Our target is a CASTOR ACT domain-containing protein from Sutterellaceae, possibly just one domain of the full protein. The site combines a helix, a strand near the C-terminus and the loops around them, and the binder is a nanobody.

Here is the target: MTNALKIETFPYYFAIAKIRNPASINWKSPFVFVGKTDDELSLVALESEGPSDAYPVDRGYRMMRVAGTLDMSLTGILARISKVLADEEIPIFAVSTYNTDYILVKSHTFRNAIQALSRAGYLVSNEIS

And here is the starting nanobody, numbered straight along its chain: QVQLQESGGGLVQPGGSLRLSCAASGSTEDIFQMGWYRQAPGKQRELVAAINLGGNTLYADSVKGRFTISRDNAKNTVYLQMNSLKPEDTAVYYCTANDFDAFTDYWGQGTQVTVSS

Structure prediction before any mutation:
């Protein structure tokens, strides 16, 4: 297969926060990422939907997703994307799901991230079903 | 703002060819990628082909080998060469453009392609 790998973007701002009360999570949102560990309850969500009890909150993220469903045996996809962005000195937050990888960057770096990924051979566009 | 103008649609027999064009005008300096989507009656809109500034391309599996996307860098214009057309290619074809902000994708009004005997 000779098609370029597609990266989907979303026309939303996201926040990364610690929260105390899981009952405040809006599960009707199209995007909810929760990390529960022995140390924290972490939430990545639309900036407009963040619970009021969240602290600390890191706002102003844009999100990208590798399009499609990745075979569990594939290697190096997140590593290659991360290297492209690292070479541009762009910090990332990465979240993997069963289907694919999500990458968050600060909004002020988003233009540079798209340029770098496009130069590296990725097709980057808003998600369209 | 960016305006997209499609042309080249029409009626063609199976096995025929068409070439779609899409010209971008207005504030085009931030356009980094252009492409084509299509929507047949009663179906969801689907990606057909896209091309970025580096010339990297993506095709839907259903059109790969038959359709070719190309661009004229100087004119902010993309073309879709559609060969070996089939009745299932019948749809409205939309030109799209992506800018670096990615809050707004731009869409043309669409051009009808009809493949029937």
């Amino acid at each position: 297969m000779t098609n370029a790998l597609k990266i989907e973007t979303f026309p939303y701002y996201f926040a990364i926060a610690k929260i105390r009360n899981p009952a405040s999570i809006n599960w009707k949102s199209p995007f909810v990422f929760v990390g529960k560990t022995d140390d924290e309850l972490s939430l990545v969500a639309l900036e407009s939907e963040g619970p009021s009890d969240a602290y600390p909150v890191d706002r102003g993220y844009r999100m990208m997703r590798v399009a499609g469903t990745l075979d569990m045996s594939l290697t190096g996809i997140l590593a290659r994307i991360s290297k492209v962005l690292a070479d541009e000195e762009i910090p990332i937050f990465a979240v993997s799901t069963y289907n694919t990888d999500y990458i968050l960057v600060k909004s002020h770096t988003f233009r540079n991230a798209i340029q770098a990924l496009s130069r590296a051979g990725y097709l980057v566009s808003n998600e369209i079903s | 703002q960016v305006q997209l103008q499609e042309s080249g649609g029409g009626l063609v027999q199976p096995g025929g060819s068409l070439r779609l064009s899409c010209a971008a005008s207005g504030s085009t300096e931030d356009i980094f990628q252009m492409g084509w989507y299509r929507q047949a009656p009663g179906k969801q809109r689907e990606l057909v082909a896209a091309i970025n500034l580096g010339g990297n391309t993506l095709y839907a599996d259903s059109v790969k080998g038959r359709f070719t996307i190309s661009r004229d860098n100087a004119k902010n214009t993309v073309y879709l060469q559609m060969n070996s057309l089939k009745p299932e290619d019948t749809a409205v074809y939309y030109c799209t453009a992506n800018d670096f902000d990615a809050f707004t994708d731009y869409w043309g009004q669409g051009t009808q392609v009809t493949v029937s005997s």

In the starting model, CDR1 reaches the target's helix at R111 and I114 and its strand at L123 and V124. CDR2 lies by G121 and the N-terminus, while CDR3 spans the helix, N126 and a patch formed by P11, Y13 and R62.

Every structure here is computed, and every change in binding is a prediction model's judgment of the interface, with nothing measured. Each trial mutates the baseline, meaning the best binder so far.

Consider first F32→Y, which is predicted to leave binding about where it is. This CDR1 phenylalanine rests against the target's I114 and V124. Tyrosine keeps those contacts, and its hydroxyl offers a hydrogen bond to the V124 backbone, with no evident benefit. We keep phenylalanine.

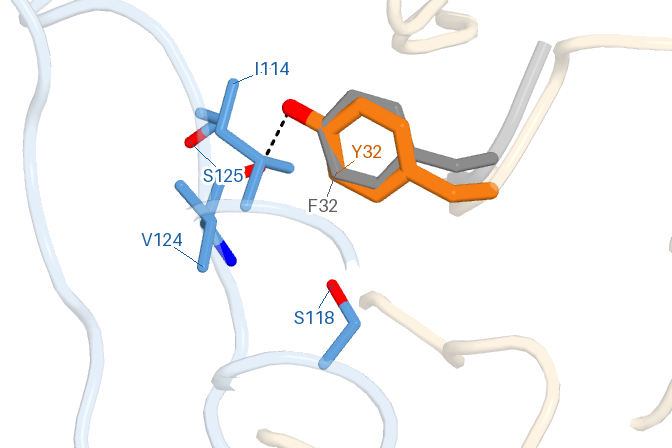
F32→Y beside target I114, S118, V124 and S125, with the old side chain gray, the new one orange and the target's residues blue. Each close-up shows one of several predicted models, with close polar atoms joined by dashes; some don't hold up in repeat predictions, and the text doesn't count them.

For F103→P, the binding outlook is likely negative. In CDR3, the phenylalanine lies against the target's P11, Y13 and R62, and with proline the model cannot place the binder reliably. Proline presumably covers too little of that patch, and it also constrains the backbone. The baseline stands.

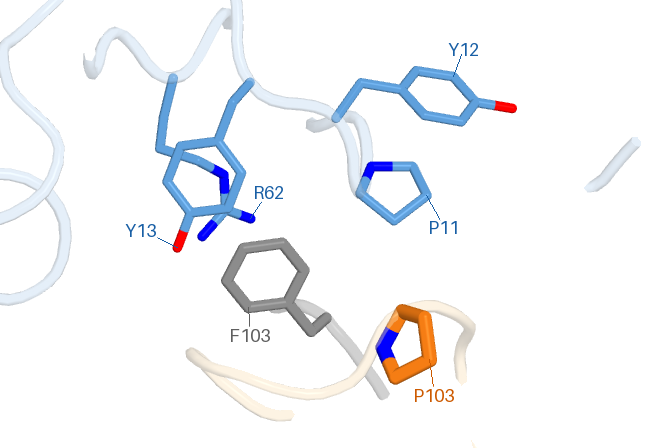
F103→P with target P11, Y12, Y13 and R62.

The predicted verdict on E29→F is that binding worsens. This CDR1 glutamate has no consistent partner on the target, yet replacing it leaves the docking uncertain. The contacts don't explain why, though the charge or the loop's shape may matter. Glutamate stays.

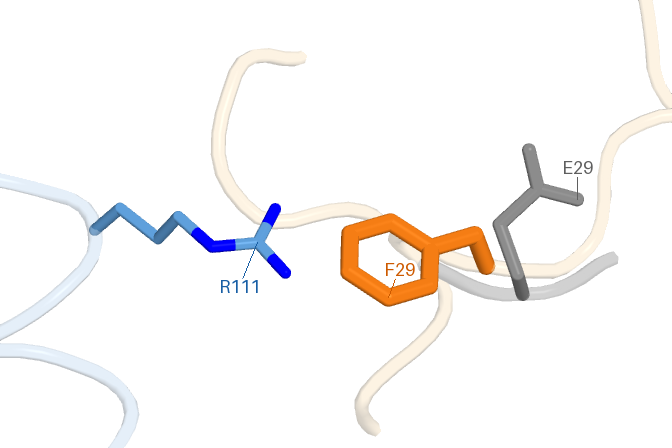
E29→F near target R111.

Take T104→R, which is expected to weaken binding. The CDR3 threonine only grazes the target's N126, and the arginine variant finds no dependable binding position. A long, positive side chain may be unwelcome in a loop that approaches target arginines. We drop it.

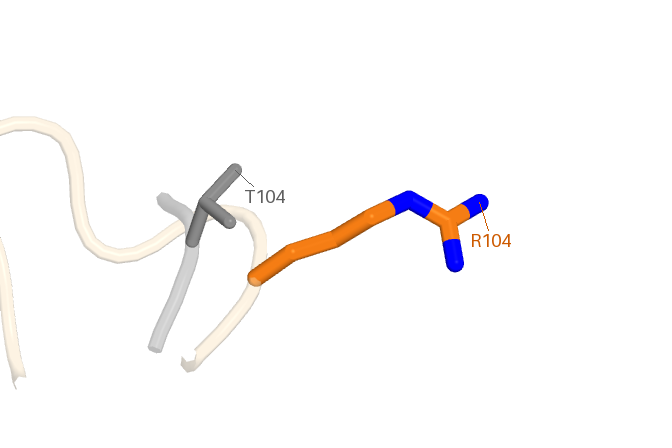
T104→R, with no target residue close enough to be drawn.

With Q33→N, the forecast for binding is unfavorable. The CDR1 glutamine leans on the target's L123 and hydrogen-bonds to the backbone of V124. Asparagine offers the same amide on an arm one carbon shorter, and the modelled complex becomes uncertain, perhaps for lack of reach. The baseline is unchanged.

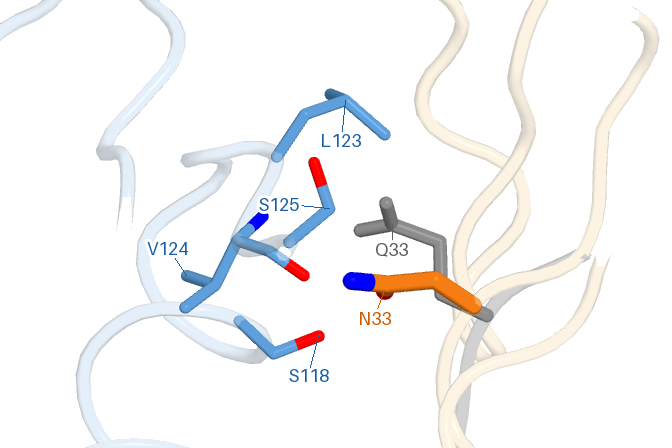
Q33→N laid onto the earlier design's pose, with target S118, L123, V124 and S125.

On F103→Y, the computed verdict is weaker binding. Tyrosine adds only a hydroxyl to the ring that sits against the target's P11, Y13 and R62, but no convincing complex emerges. Taken with the proline result, this suggests a patch particular about both shape and polarity. Phenylalanine remains.

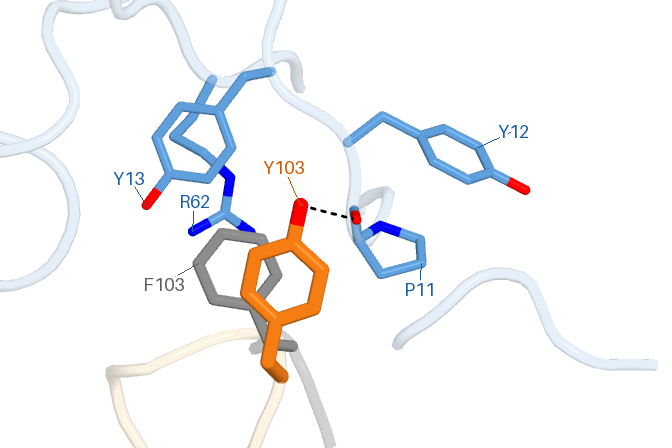
F103→Y with target P11, Y12, Y13 and R62.

Now consider Q33→N + G54→Y, which is predicted to improve binding. In CDR2, glycine made no lasting contact, whereas tyrosine lies against S118 and R119 of the target's helix. The binder's N33 keeps the bond to the V124 backbone but gives up L123. The binder's A50 picks up L123, while its L58 leaves that residue and its F32 leaves V124.

Since Q33→N alone fares worse, the tyrosine makes the difference in this background, plausibly by giving CDR2 a hold on the helix. Both mutations enter the baseline.

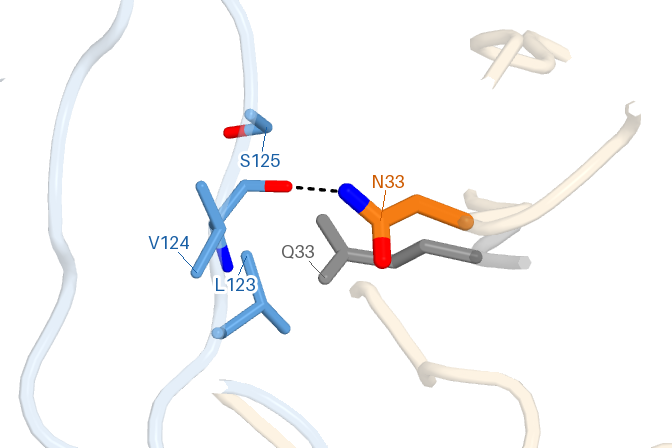
The Q33→N part of the pair, with target L123, V124 and S125.

The outlook for Y54→H + N56→D is a large predicted loss of binding. These CDR2 positions touch the target's S118 and R119, and its G121, respectively, and after the change the model has no firm placement for the binder. One ring shrinks and a charge appears beside it, but we cannot separate their effects. Neither is kept.

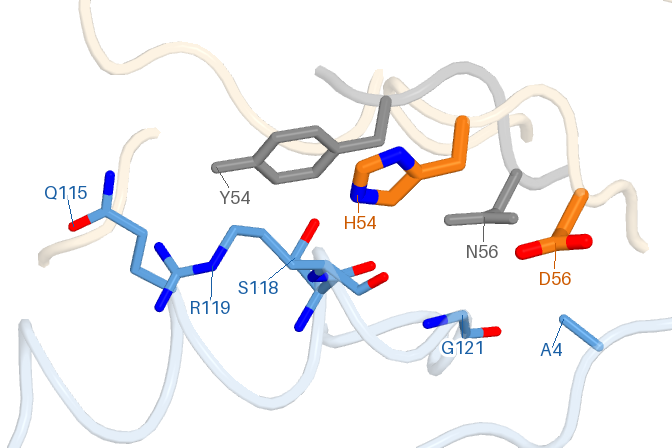
Y54→H + N56→D with target A4, Q115, S118, R119 and G121.

For A102→W, the modelled verdict is much weaker binding. This CDR3 alanine hydrogen-bonds through its backbone to the target's N126. With tryptophan the complex is no longer well defined, probably because there is too little room for so large a ring system. Alanine stays.

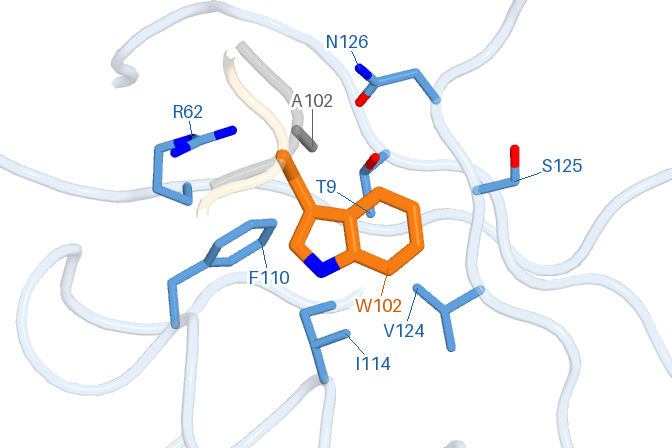
A102→W among target R62, F110, I114, V124 and N126.

Look next at N56→F, which is expected to strengthen binding. Both the old and the new CDR2 side chain sit against the target's G121, so no new partner accounts for the gain. Glycine leaves its backbone exposed, and a flat ring may cover that surface better than a small amide. F56 joins the baseline.

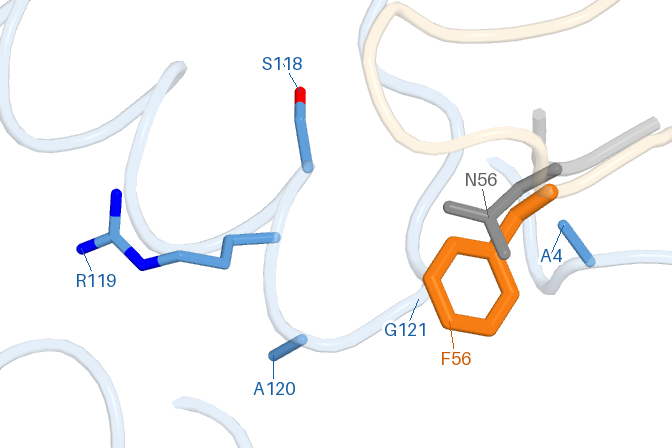
N56→F with target A4, S118, R119, A120 and G121.

For A102→T, the binding outlook is likely neutral. In the current baseline, the alanine touches the target's F110 and has its backbone bond to N126, while threonine holds no consistent contact. Those interactions appear dispensable, and the position seems to accept modest bulk, though not tryptophan's. We stay with alanine.

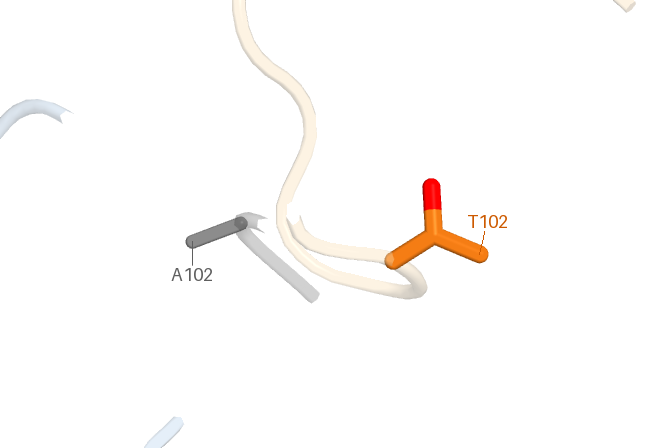
A102→T with the old binder laid onto the new pose, and no target residue near enough to be drawn.

The predicted verdict on D105→P is improved binding. The CDR3 aspartate rests on the target's N126, and proline reaches I128 as well. Nearby, the binder's N98 gains a hydrogen bond to S125 and contact with N126, and the F103 backbone bonds to N126. The binder's D101 loses its backbone bond to R62, and A102 leaves F110.

Proline's nonpolar ring suits an isoleucine, and its rigidity may settle the loop along the target's strand. We carry P105 forward.

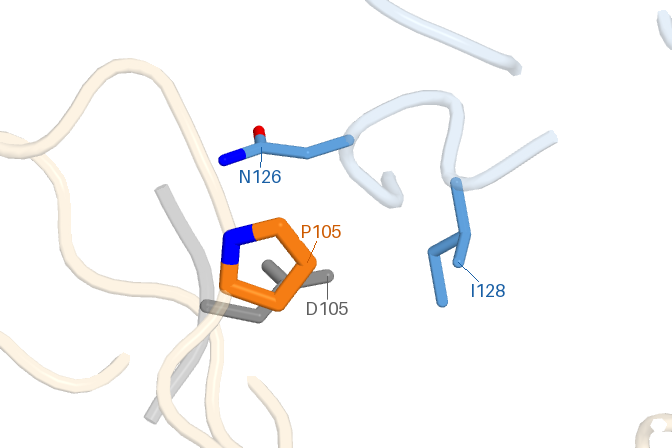
D105→P with target N126 and I128.

Consider N33→Q + T104→P, which is predicted to weaken binding. Glutamine keeps the bond to the target's V124 backbone and adds contact with L123 and V124, while proline trades a faint touch on P11 and N126 for contact with I128.

Other contacts shift too, and the losses include the binder's T57 backbone bond to target A4 and its N98 bond to S125. Local gains may come at the expense of the overall fit, though we can't say which mutation is responsible. The baseline holds.

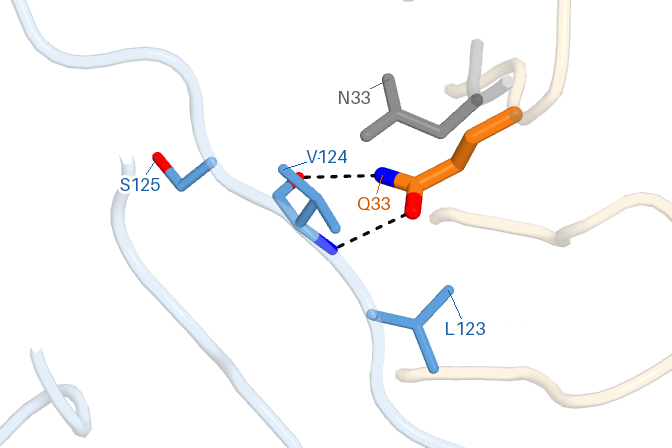
The N33→Q part of the pair, with target L123, V124 and S125.

With N33→Q + Y54→T, the forecast is far weaker binding. Glutamine again adds contact with the target's L123 and V124. The baseline tyrosine lies along S118 and R119 and hydrogen-bonds to R119, whereas threonine touches R119 and bonds to the S118 backbone.

The binder's Y37 gains a hold on N126, but T57 again loses target A4, A50 loses L123, and L58 loses N3. Both pairs that restore glutamine loosen CDR2 from the target's N-terminus, which is suggestive, although neither isolates it. We keep N33 and Y54.

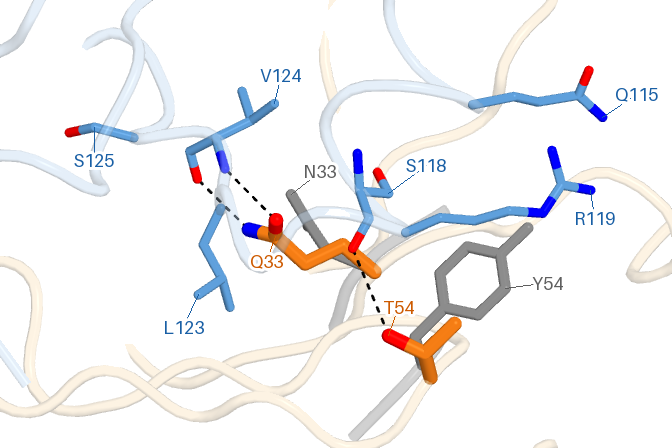
N33→Q + Y54→T with target Q115, S118, R119, L123, V124 and S125.

On N98→D, the computed verdict is stronger binding. In CDR3, asparagine and aspartate alike lie against the target's S125 and N126, hydrogen-bonding to S125 and the N126 backbone. The binder's N33 swaps its V124 bond for contact with L123, and F103 loses its backbone bond to N126.

These contacts don't explain the gain, but a carboxylate may accept the same hydrogen bonds more strongly than an amide. D98 goes into the baseline.

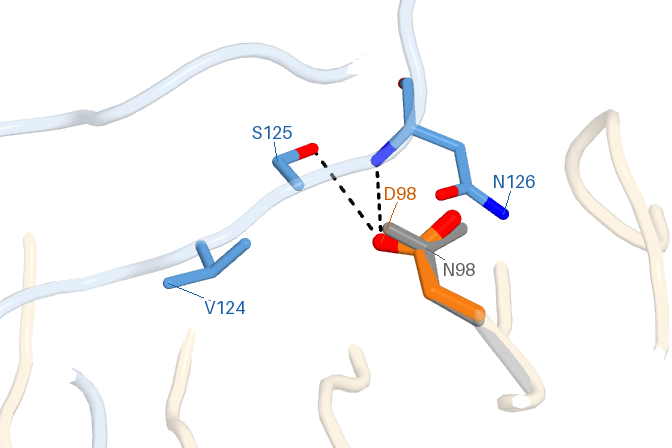
N98→D with target V124, S125 and N126.

Take D101→S, which is expected to leave binding much the same. This CDR3 aspartate only brushes the target's R111, and serine has no regular partner. The charge apparently contributes little here. Aspartate stays.

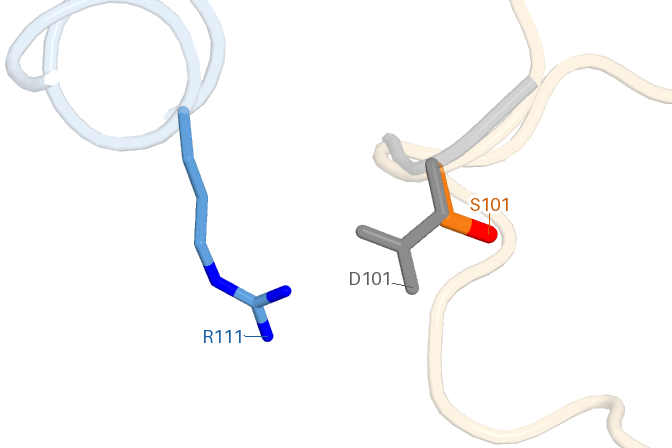
D101→S near target R111.

For Y54→D, the binding outlook is likely neutral. Like tyrosine, aspartate lies against the target's S118 and R119, but it hydrogen-bonds to S118 and the R119 backbone. The binder's N52 also gains contacts with S118 and L123. Polar interactions can apparently stand in for the ring, and the baseline keeps tyrosine.

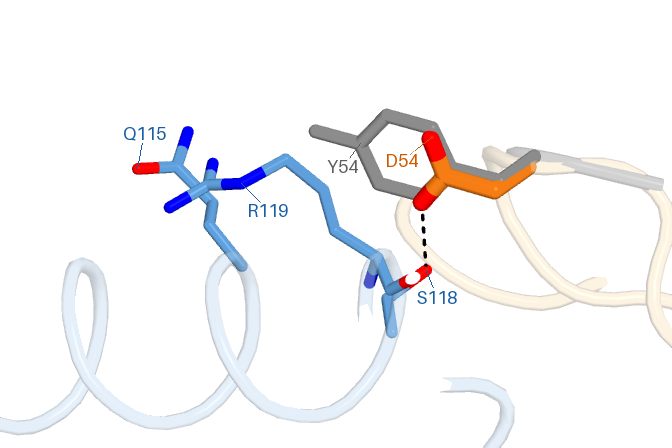
Y54→D with target Q115, S118 and R119.

The best design overall therefore carries Q33→N + G54→Y + N56→F + N98→D + D105→P. It is predicted to bind far better than the starting nanobody, and the model is confident of its interface.

Here is its sequence: QVQLQESGGGLVQPGGSLRLSCAASGSTEDIFNMGWYRQAPGKQRELVAAINLYGFTLYADSVKGRFTISRDNAKNTVYLQMNSLKPEDTAVYYCTADDFDAFTPYWGQGTQVTVSS

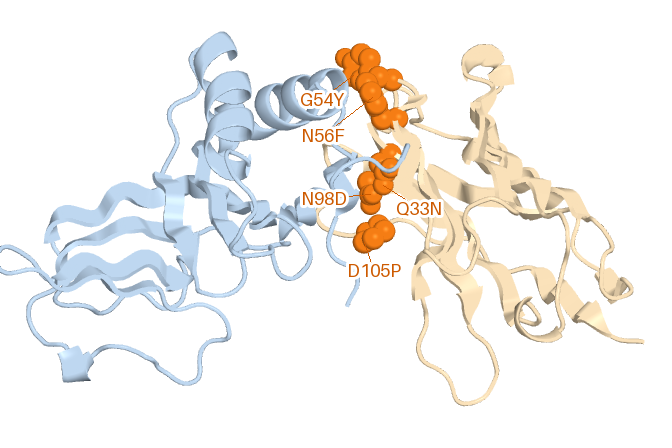
The whole final complex, with the target pale blue, the binder pale orange and the side chains that differ from the start shown as orange spheres.

So what does this target want? Along its helix, the predictions favor a side chain at binder position 54 that engages S118 and R119, with tyrosine and aspartate doing about equally well. They favor phenylalanine at 56 over the target's G121, and at 103 against P11, Y13 and R62. Along the strand and its tail, they favor aspartate at 98 for S125 and N126, and proline at 105 for N126 and I128. Either phenylalanine or tyrosine serves at 32, while asparagine at 33 is supported only alongside the change at 54.

The final model also retains the binder's D30 salt bridge to R111, F100 on the helix, the T57 and Y59 backbone bonds to the target's N-terminus, and Y37 and W107 against I128, though no trial mutates these residues.

Binder positions 101 and 102 tolerate serine and threonine, respectively. The predictions argue against tryptophan at 102, proline or tyrosine at 103, arginine at 104 and phenylalanine at 29, and against the pairs Y54→H + N56→D, N33→Q + T104→P and N33→Q + Y54→T. What they favor is a binder that holds the helix, the strand and the N-terminus together, since an extra contact in one place does not reliably improve the whole.